Side-chain replacements in a nanobody against a lipoprotein

The target was a lipoprotein, possibly just one domain of it. Its site combined a strand, two helical stretches and the loop at the end of the chain.

Target sequence: MRKSLFFLLVVPLLLVSQSCSYRLSLDGASIPPELKTINVMFFENTAPLVVNNMSQLFTEALKERIRSQTSLSLVRGEADATMEGQITGYTIAPAAIQATSDNRQPIAGQTRLSITVKAKYTNIANKKYNFEESFTRFKDFSGEIAPVEQSLIADINKQLTEDIFNRAFANW

Starting nanobody (VHH): QLQLVESGGGLVQAGGSMRLSCAASGTVSIIAMGWHRQAPGKQRELVAKIDSYGTDYDDSVKGRFTISRDNTKNTVYLQMNSLKVEDTAVYYCAAMVKSGGIKIYWGQGTQVTVSS

Backbone model:
Amino acid sequence: MRKSLFFLLVVPLLLVSQSCSYRLSLDGASIPPELKTINVMFFENTAPLVVNNMSQLFTEALKERIRSQTSLSLVRGEADATMEGQITGYTIAPAAIQATSDNRQPIAGQTRLSITVKAKYTNIANKKYNFEESFTRFKDFSGEIAPVEQSLIADINKQLTEDIFNRAFANW
Amino acid sequence: QLQLVESGGGLVQAGGSMRLSCAASGTVSIIAMGWHRQAPGKQRELVAKIDSYGTDYDDSVKGRFTISRDNTKNTVYLQMNSLKVEDTAVYYCAAMVKSGGIKIYWGQGTQVTVSS
């Protein structure tokens, strides 16, 4: 009885844990074998609204994603590939759906922080993988931005770096 | 969602030409389109791509193949000239879409057979 109940609980748990797509994670990345090094350059913040350390936060987030999800060595100077770009947008505006509905005012209303990054990827040995493209992500919030701004930036940077990573290294 | 439909494959003699077409239907933001091929017993490889950065080709087809796009029909083409037996493969159209994230859509594939 107890051995049977324990077996019933353990067997389903083992089946859930055998997700091949999660273990291989290679479904989201395809690195040509000749590509060993990458230079991730500093992403300068050129947005009209300036936020302290935004460039450092984004650039380090992108480096960490590449470091953790590939075997590429991050180097300074000449490399097999380069990743460069700029933060080109930082916008705080009312969320369209949550902005002042007639007589249905939410107590705080929803505000949208949007960040845009232009990224240029160059694979020196294999130009067919090159791109230059803008990526925009947003997060909605209530109340004042100051107490939540850093967490919003971190969340948005996670999404932006995922987009840029997949654009460069998706199994394409 | 997005659907990709390839056409134009078939049998051709070495030295000949063939044009593949890929019609994209849907209301999604396509950021790149390309042609891949998979020969028997080999891995699928990117042959040509077109995006806002331009066009690029695999070295084995450069100068012989041309990718182009007709924006009025949302269609991408692969013009294949000076075909070789080594070009025999199933050719797949692919589109990279930005919709909440990066996603790749694939066509069903079209067989190209180059006979000597």
């Amino acid at each position: 009885m107890r051995k049977s109940l324990f077996f019933l609980l353990v067997v389903p748990l083992l089946l859930v844990s055998q997700s091949c797509s999660y273990r291989l994670s290679l479904d989201g990345a395809s690195i040509p074998p000749e590509l060993k090094t990458i230079n991730v350059m500093f992403f300068e913040n050129t947005a009209p609204l300036v936020v302290n350390n935004m460039s450092q936060l984004f650039t380090e987030a992108l480096k960490e994603r590449i470091r953790s999800q590939t075997s590429l060595s991050l180097v300074r100077g000449e490399a097999d590939a380069t990743m460069e770009g700029q933060i080109t947008g930082y916008t705080i505006a009312p969320a369209a759906i949550q902005a002042t509905s007639d007589n249905r005012q939410p107590i705080a209303g929803q505000t949208r922080l949007s960040i845009t990054v232009k990224a240029k990827y160059t694979n020196i040995a294999n130009k067919k993988y090159n791109f230059e493209e803008s990526f925009t992500r947003f997060k909605d919030f209530s109340g004042e931005i100051a107490p939540v701004e850093q967490s919003l930036i971190a969340d948005i940077n996670k999404q932006l770096t995922e987009d840029i990573f997949n654009r460069a290294f998706a199994n394409w | 969602q997005l659907q990709l439909v390839e056409s134009g494959g078939g049998l051709v003699q070495a030295g000949g030409s063939m044009r593949l077409s890929c019609a994209a239907s849907g209301t999604v933001s396509i950021i790149a389109m390309g042609w891949h091929r998979q020969a028997p017993g080999k891995q699928r490889e990117l042959v040509a791509k077109i995006d806002s950065y331009g066009t690029d080709y695999d070295d084995s087809v450069k100068g012989r193949f041309t990718i182009s796009r007709d924006n009025t029909k949302n269609t991408v083409y692969l013009q294949m000239n000076s075909l070789k037996v080594e070009d025999t493969a199933v050719y797949y159209c692919a589109a990279m879409v930005k919709s909440g994230g990066i996603k790749i859509y694939w066509g069903q594939g079209t067989q190209v057979t180059v006979s000597s």

Numbering runs sequentially along each chain and follows no antibody scheme. All structures and outcomes came from computation, not experiment.

In the starting model, the binder's CDR2 lay along target K127 to E132 and also reached target R167. CDR3 met target S134 to R137 and the helix bearing D163, while several binder side chains surrounded target W172. Below, the parent sequence means the best design at the time of each trial, and every replacement is in the binder.

Trial 1. Introducing I31Q, Y53V and K98R lowered the predicted affinity. In the parent sequence, I31 rested against target E133, Y53 against target E132, and K98 against target F135, with a hydrogen bond to the target S134 backbone. All three CDRs were thus altered along one strand, but the variant had no reliable pose to show which change mattered.

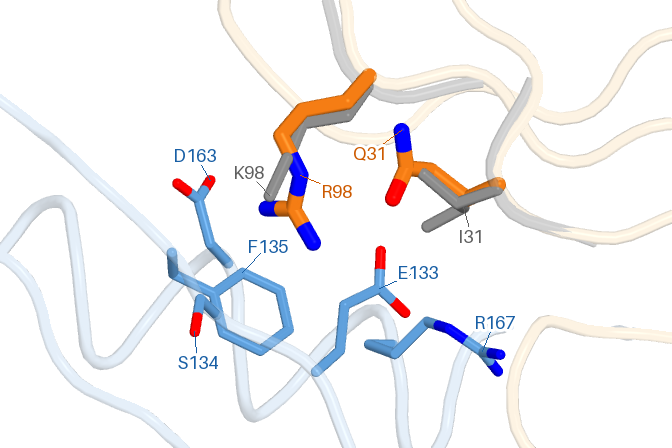
K98R and I31Q laid onto the parent pose near target E133, S134, F135, D163 and R167, with old side chains gray, new ones orange and target residues blue. Throughout, dashed lines are the polar contacts of just the one model drawn; a bond that most other predictions lack is treated as absent in the text.

Trial 2. With D56E, D58N and A94V under evaluation, the binder was predicted to be looser than the parent sequence. D56 had touched target K127 and K128, D58 had formed a salt bridge with that K128, and A94 had sat against target W172. Asparagine lacks the charge for that bridge and valine may have crowded the tryptophan, though no dependable structure confirmed either explanation.

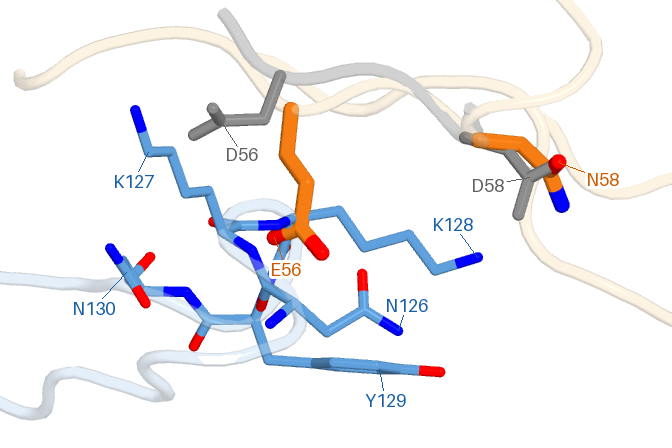
D56E and D58N laid onto the parent pose beside target N126 through N130.

Trial 3. For K49T with Y53K, the computed outcome was likely weaker binding. K49 in CDR2 had hydrogen-bonded to the backbone of target N130, a reach threonine probably could not match. Lysine at 53 might have seemed a natural partner for target E132, but the model was too uncertain to show any pairing.

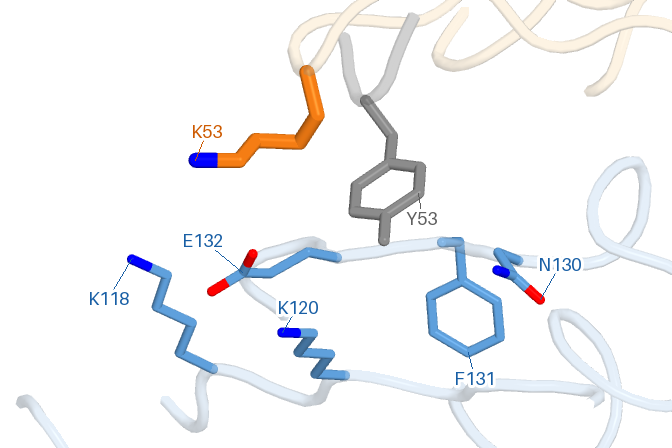
Y53K with target K118, K120, N130, F131 and E132.

Trial 4. Scoring placed Y53I with D56Y above the parent sequence in predicted affinity, and both were carried forward. Where Y53 had contacted target E132, I53 lay against target N130 and F131, plausibly a good setting for a compact hydrophobic group. Y56 kept contact with target K128 but left K127. Binder K49 gained a hydrogen bond to the target K128 backbone and contact with target W172, while binder L46 lost its backbone hydrogen bond and D58 its salt bridge, both to target K128. The new arrangement apparently outweighed those losses, although neither replacement was tested alone.

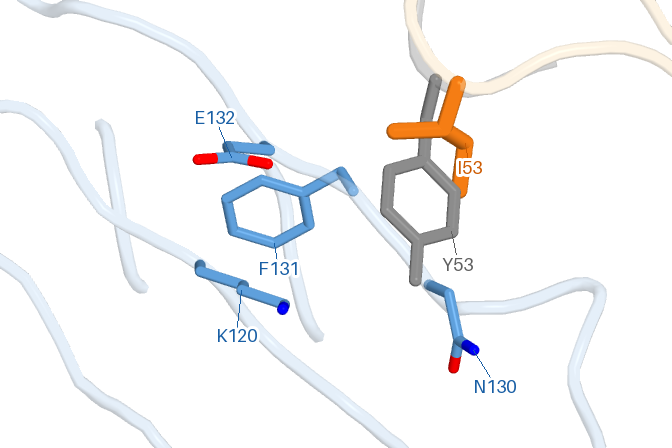
Y53I with target K120, N130, F131 and E132.

Trial 5. Adding A32I, Y56W and I104V reduced the modelled affinity. A32 in CDR1 and I104 in CDR3 had both bordered target W172, so enlarging one and shortening the other may have spoiled the fit around its ring. Tryptophan at 56 also added bulk where tyrosine had met target K128. The new contacts could not be established.

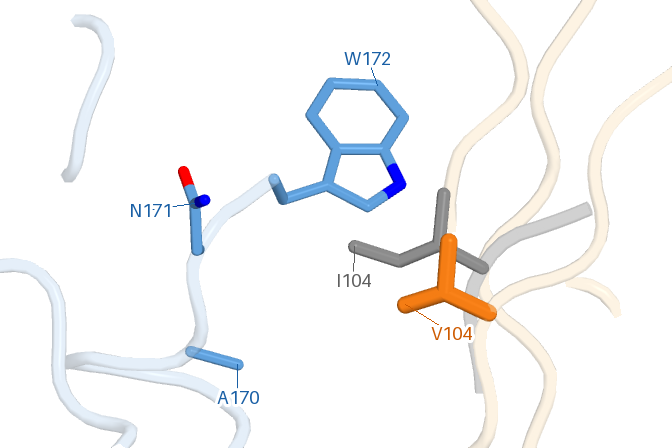
I104V with target A170, N171 and W172.

Trial 6. The combination evaluated was Y56P, G100F and G101R, and it gave a far looser binder in the prediction. G100 had made a backbone hydrogen bond to target R137, and G101 had only grazed target R137 and D163. Replacing both glycines could have restricted the CDR3 turn, while proline could have distorted CDR2, but no trustworthy pose emerged.

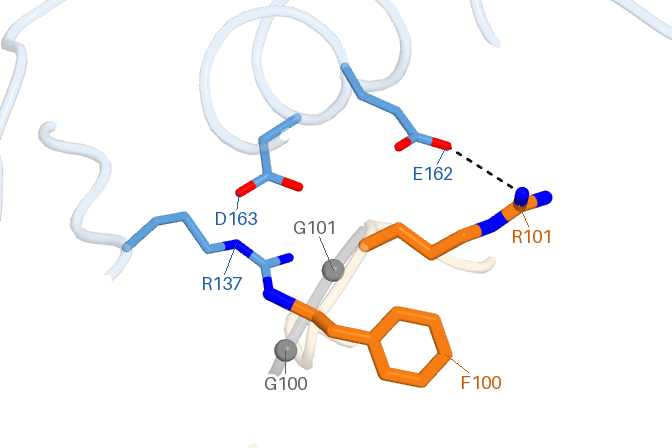
G101R and G100F with target R137, E162 and D163.

Trial 7. The variant carrying I31L, I53Y and K98G was computed as likely looser than the parent sequence. I31 had been making only slight contact with target E133 and R167. The other replacements removed the isoleucine beside target N130 and F131 and the lysine side chain beside target F135, making them plausible suspects, although the binding geometry remained unresolved.

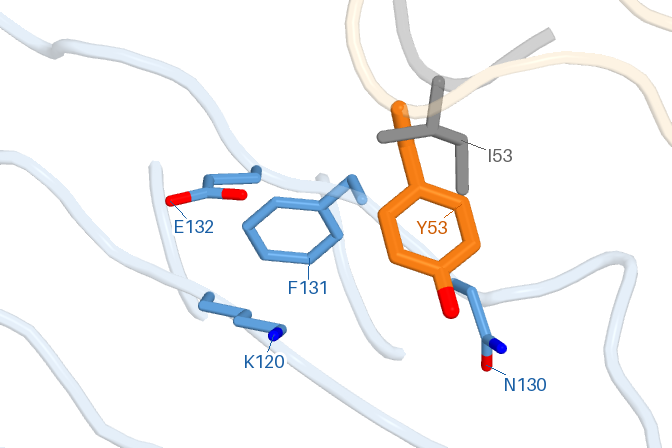
I53Y with target K120, N130, F131 and E132.

Trial 8. Scoring put I53Y, Y56D and K98S far below the parent sequence in predicted binding. This amounted to the starting design with serine at 98. It gave up the gains of trial 4, and serine was probably too short to cover target F135 as lysine had, though the variant could not be placed reliably.

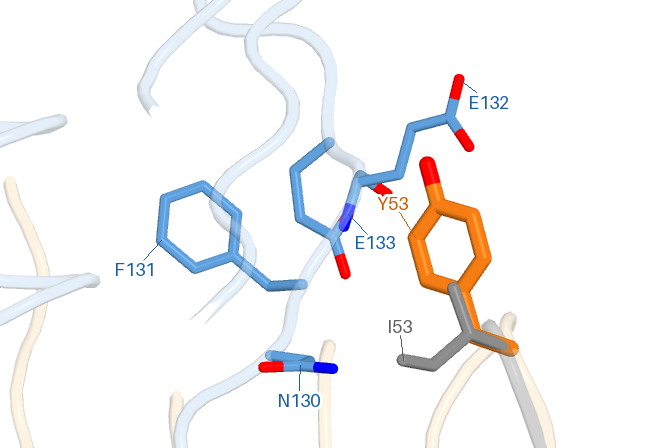
I53Y laid onto the parent pose beside target N130 through E133.

Trial 9. Introducing G34L, I53T and G101N sharply lowered the expected affinity. G34 in CDR1 had been just within reach of target W172, possibly leaving no room for leucine. Threonine offered less hydrophobic surface than I53 had presented to target F131, and asparagine replaced a flexible glycine near target R137. Without a credible pose, these remained guesses.

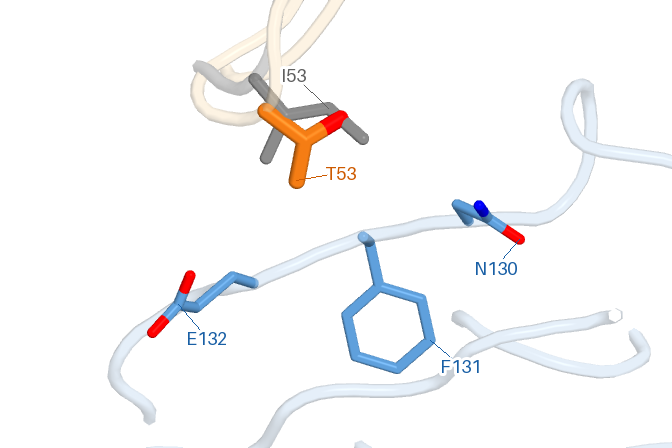
I53T with target N130, F131 and E132.

Trial 10. When I31Q, S52K and M96H were evaluated, the binder was modelled as much looser than the parent sequence. I31 had been marginal, but S52 had hydrogen-bonded to target E133 and the E132 backbone, and M96 had lain against target R167 and W172. A long lysine and a rigid, polar histidine probably could not fill those roles, although their positions were uncertain.

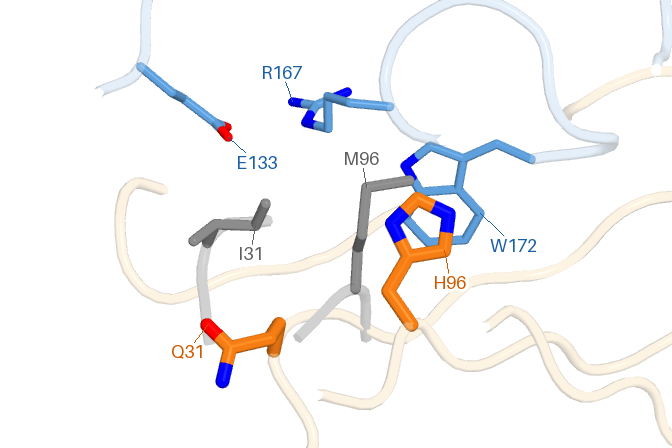
M96H and I31Q with target E133, R167 and W172.

Trial 11. For D51E with G101Y, the prediction was likely weaker binding. D51 in CDR2 had formed a salt bridge with target R167. Glutamate kept the charge, so its extra length may have been the problem, or else the large ring replacing glycine near target R137 and D163. No firm structure distinguished these possibilities.

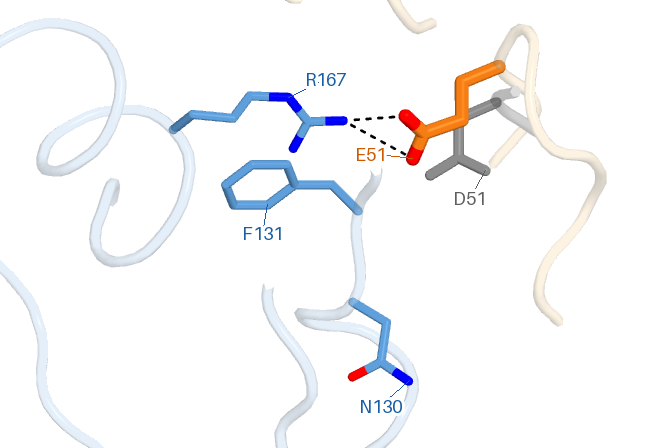
D51E with target N130, F131 and R167.

Trial 12. Scoring of I31Y with G101H placed the pair below the parent sequence in computed affinity. I31 had only brushed target E133 and R167, as G101 had target R137 and D163, yet larger rings yielded no convincing pose. Every variant that replaced G101 had fared worse, hinting that glycine suited the loop, though it was never changed alone.

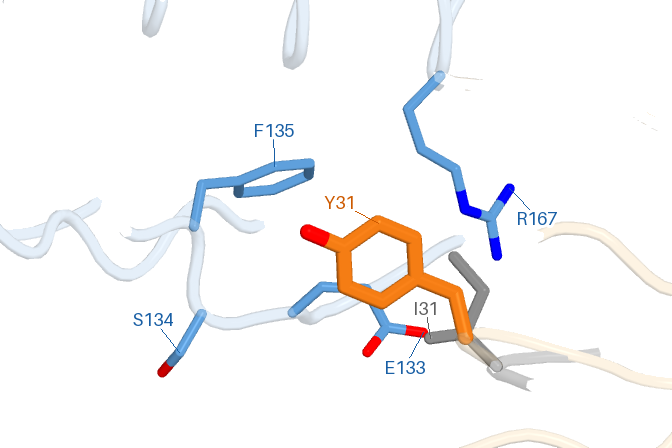
I31Y with target E133, S134, F135 and R167.

Trial 13. Introducing I31L, K98Y and G100E greatly raised the predicted affinity, and all three entered the parent sequence. Y98 kept the contact with target F135, traded the hydrogen bond to the target S134 backbone for one to the T136 backbone, and both touched and hydrogen-bonded to target D163. With a ring for packing and a hydroxyl for polar bonding, tyrosine seemed well suited to spanning strand and helix. L31 settled more fully against target E133, whereas E100 lost the backbone hydrogen bond to target R137 and hardly touched it. The contacts pointed toward Y98, but the gain belonged to the three together.

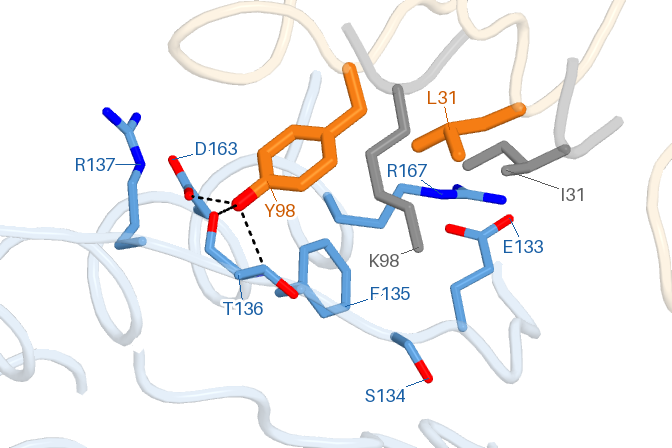
K98Y and I31L with target E133 through R137, D163 and R167.

Trial 14. Evaluating S52R, Y56E and I102R gave a binder predicted to be far looser than the new parent sequence. S52 had bonded to the target E132 backbone, Y56 had leaned on target K128, and I102 had covered target D163, N166 and R167. Each new charge had a potential opposite nearby, yet no reliable pose resulted. Arginine may have been too large at 52 and repelled by target R167 at 102.

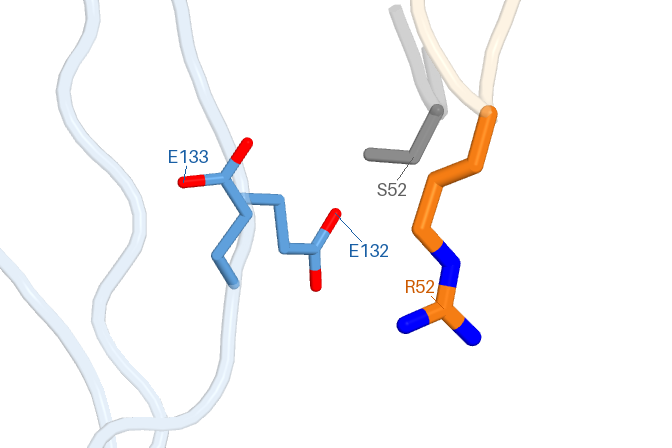
S52R laid onto the parent pose beside target E132 and E133.

Trial 15. For M96Y with Y98E, the computed outcome was likely much weaker binding. Tyrosine may not have fitted where flexible methionine had met target R167 and W172. Glutamate at 98 removed the ring beside target F135 and would have brought a negative charge toward target D163. Both readings rested on the parent structure, since the variant's was uncertain.

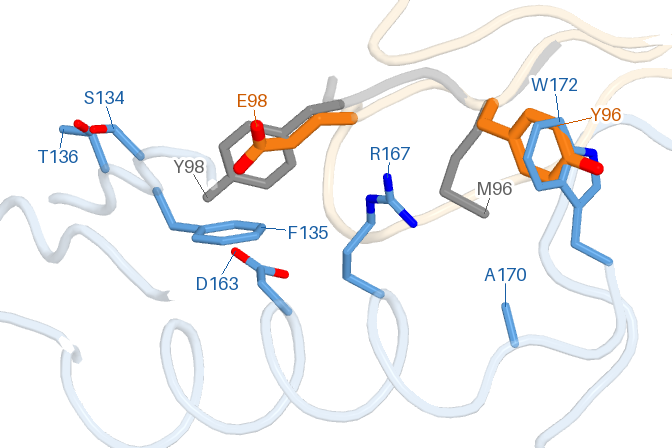
M96Y and Y98E laid onto the parent pose near target F135, T136, D163, R167 and W172.

Trial 16. Scoring left M96Q, Y98N and I104T far below the parent sequence in modelled affinity. M96 and I104 had flanked target W172, and Y98 had lain against target F135. Making all three more polar presumably stripped hydrophobic cover from those rings, although the new contacts could not be determined.

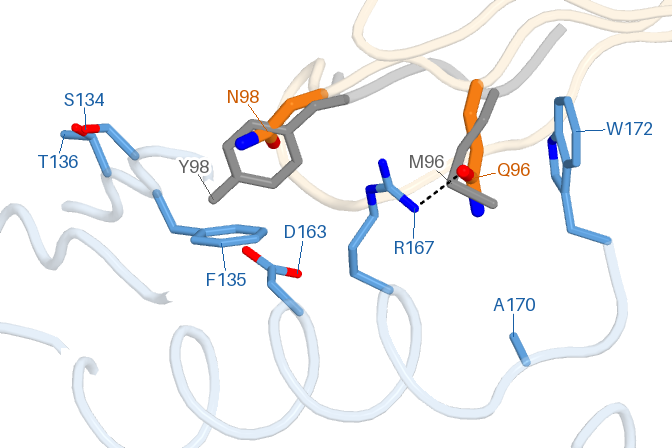
Y98N and M96Q near target F135, T136, D163, R167 and W172.

Trial 17. Introducing Y56D, Y98F and I102L cut the predicted affinity by a large margin. F98 touched target R137 and D163 but lost the F135 contact and both hydrogen bonds. L102 kept target N166 and R167 but lost D163. D56 met target K127 and K128, and the bonds from binder L46 and D58 to target K128 returned. Binder K49 lost its hydrogen bond to that residue, along with its closeness to the like-charged target R167. The missing hydroxyl at 98 was a reasonable suspect, but it was not isolated.

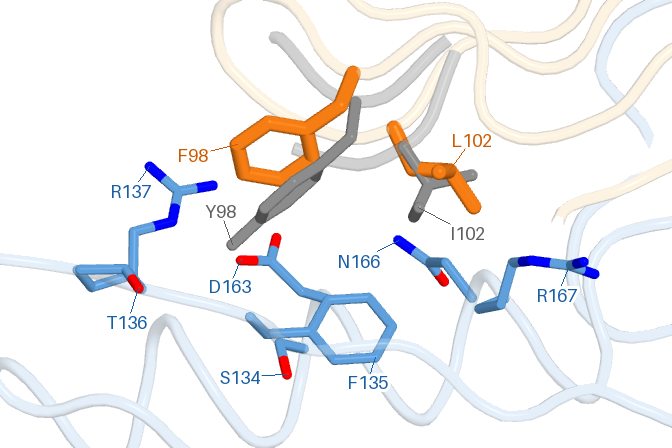
Y98F and I102L with target S134 through R137, D163, N166 and R167.

Trial 18. With Y56N and Y105W under evaluation, the binder was predicted to be about as tight as the parent sequence, which was retained. N56 touched target K127 as well as K128. Binder L46 and D58 again recovered their bonds to target K128 as K49 lost its own, and neither residue at CDR3 position 105 made steady target contact. The two arrangements around target K128 therefore seemed roughly equivalent, suggesting that tyrosine at 56 was not essential.

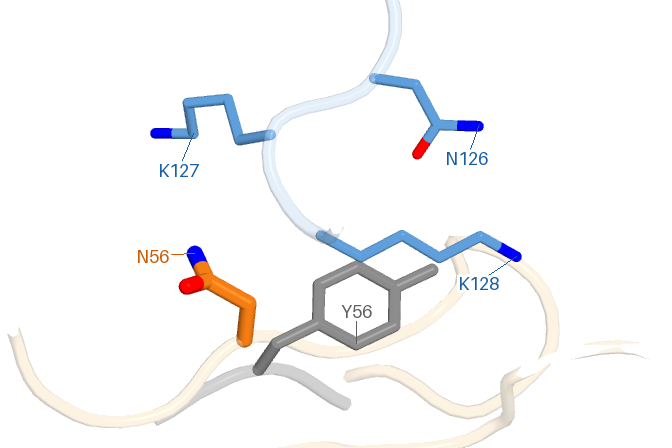
Y56N with target N126, K127 and K128.

The best design overall came from trial 13 and carried I31L, Y53I, D56Y, K98Y and G100E. It was predicted to bind far better than the start, with moderate confidence in the modelled interface.

Final sequence: QLQLVESGGGLVQAGGSMRLSCAASGTVSILAMGWHRQAPGKQRELVAKIDSIGTYYDDSVKGRFTISRDNTKNTVYLQMNSLKVEDTAVYYCAAMVYSEGIKIYWGQGTQVTVSS

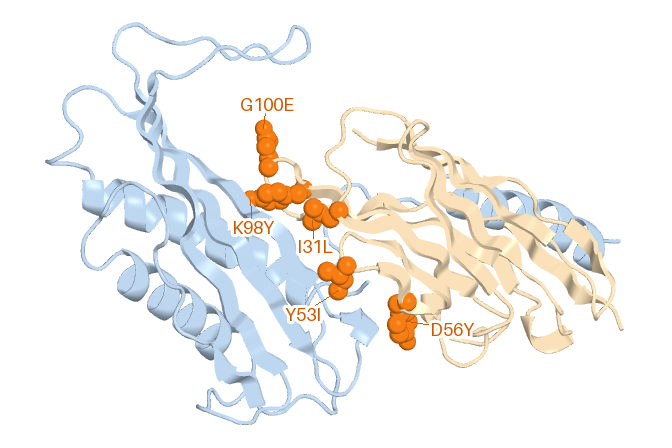
The whole final complex, with the target pale blue, the binder pale orange and side chains that differ from the start as orange spheres.

Because replacements always came in groups, the preferences at single positions are inferences. The predictions favored a close, largely hydrophobic surround for target W172, built from binder A32, H36, A94, M96 and I104. They favored tyrosine at 98 to link target F135, T136 and D163, with binder I102 against the helix and a short acid, D51, paired with target R167. Along the target's N130 to E133 stretch, they favored aliphatic side chains at binder 31 and 53 and a small hydrogen-bonding serine at 52. Binder position 56, beside target K128, appeared to accept tyrosine or asparagine.

The changes to avoid, on these predictions, were added bulk or polarity around target W172, long basic side chains at binder 52 or 102, loss of glycine at 101, and giving up the tyrosine at 98, possibly even for phenylalanine.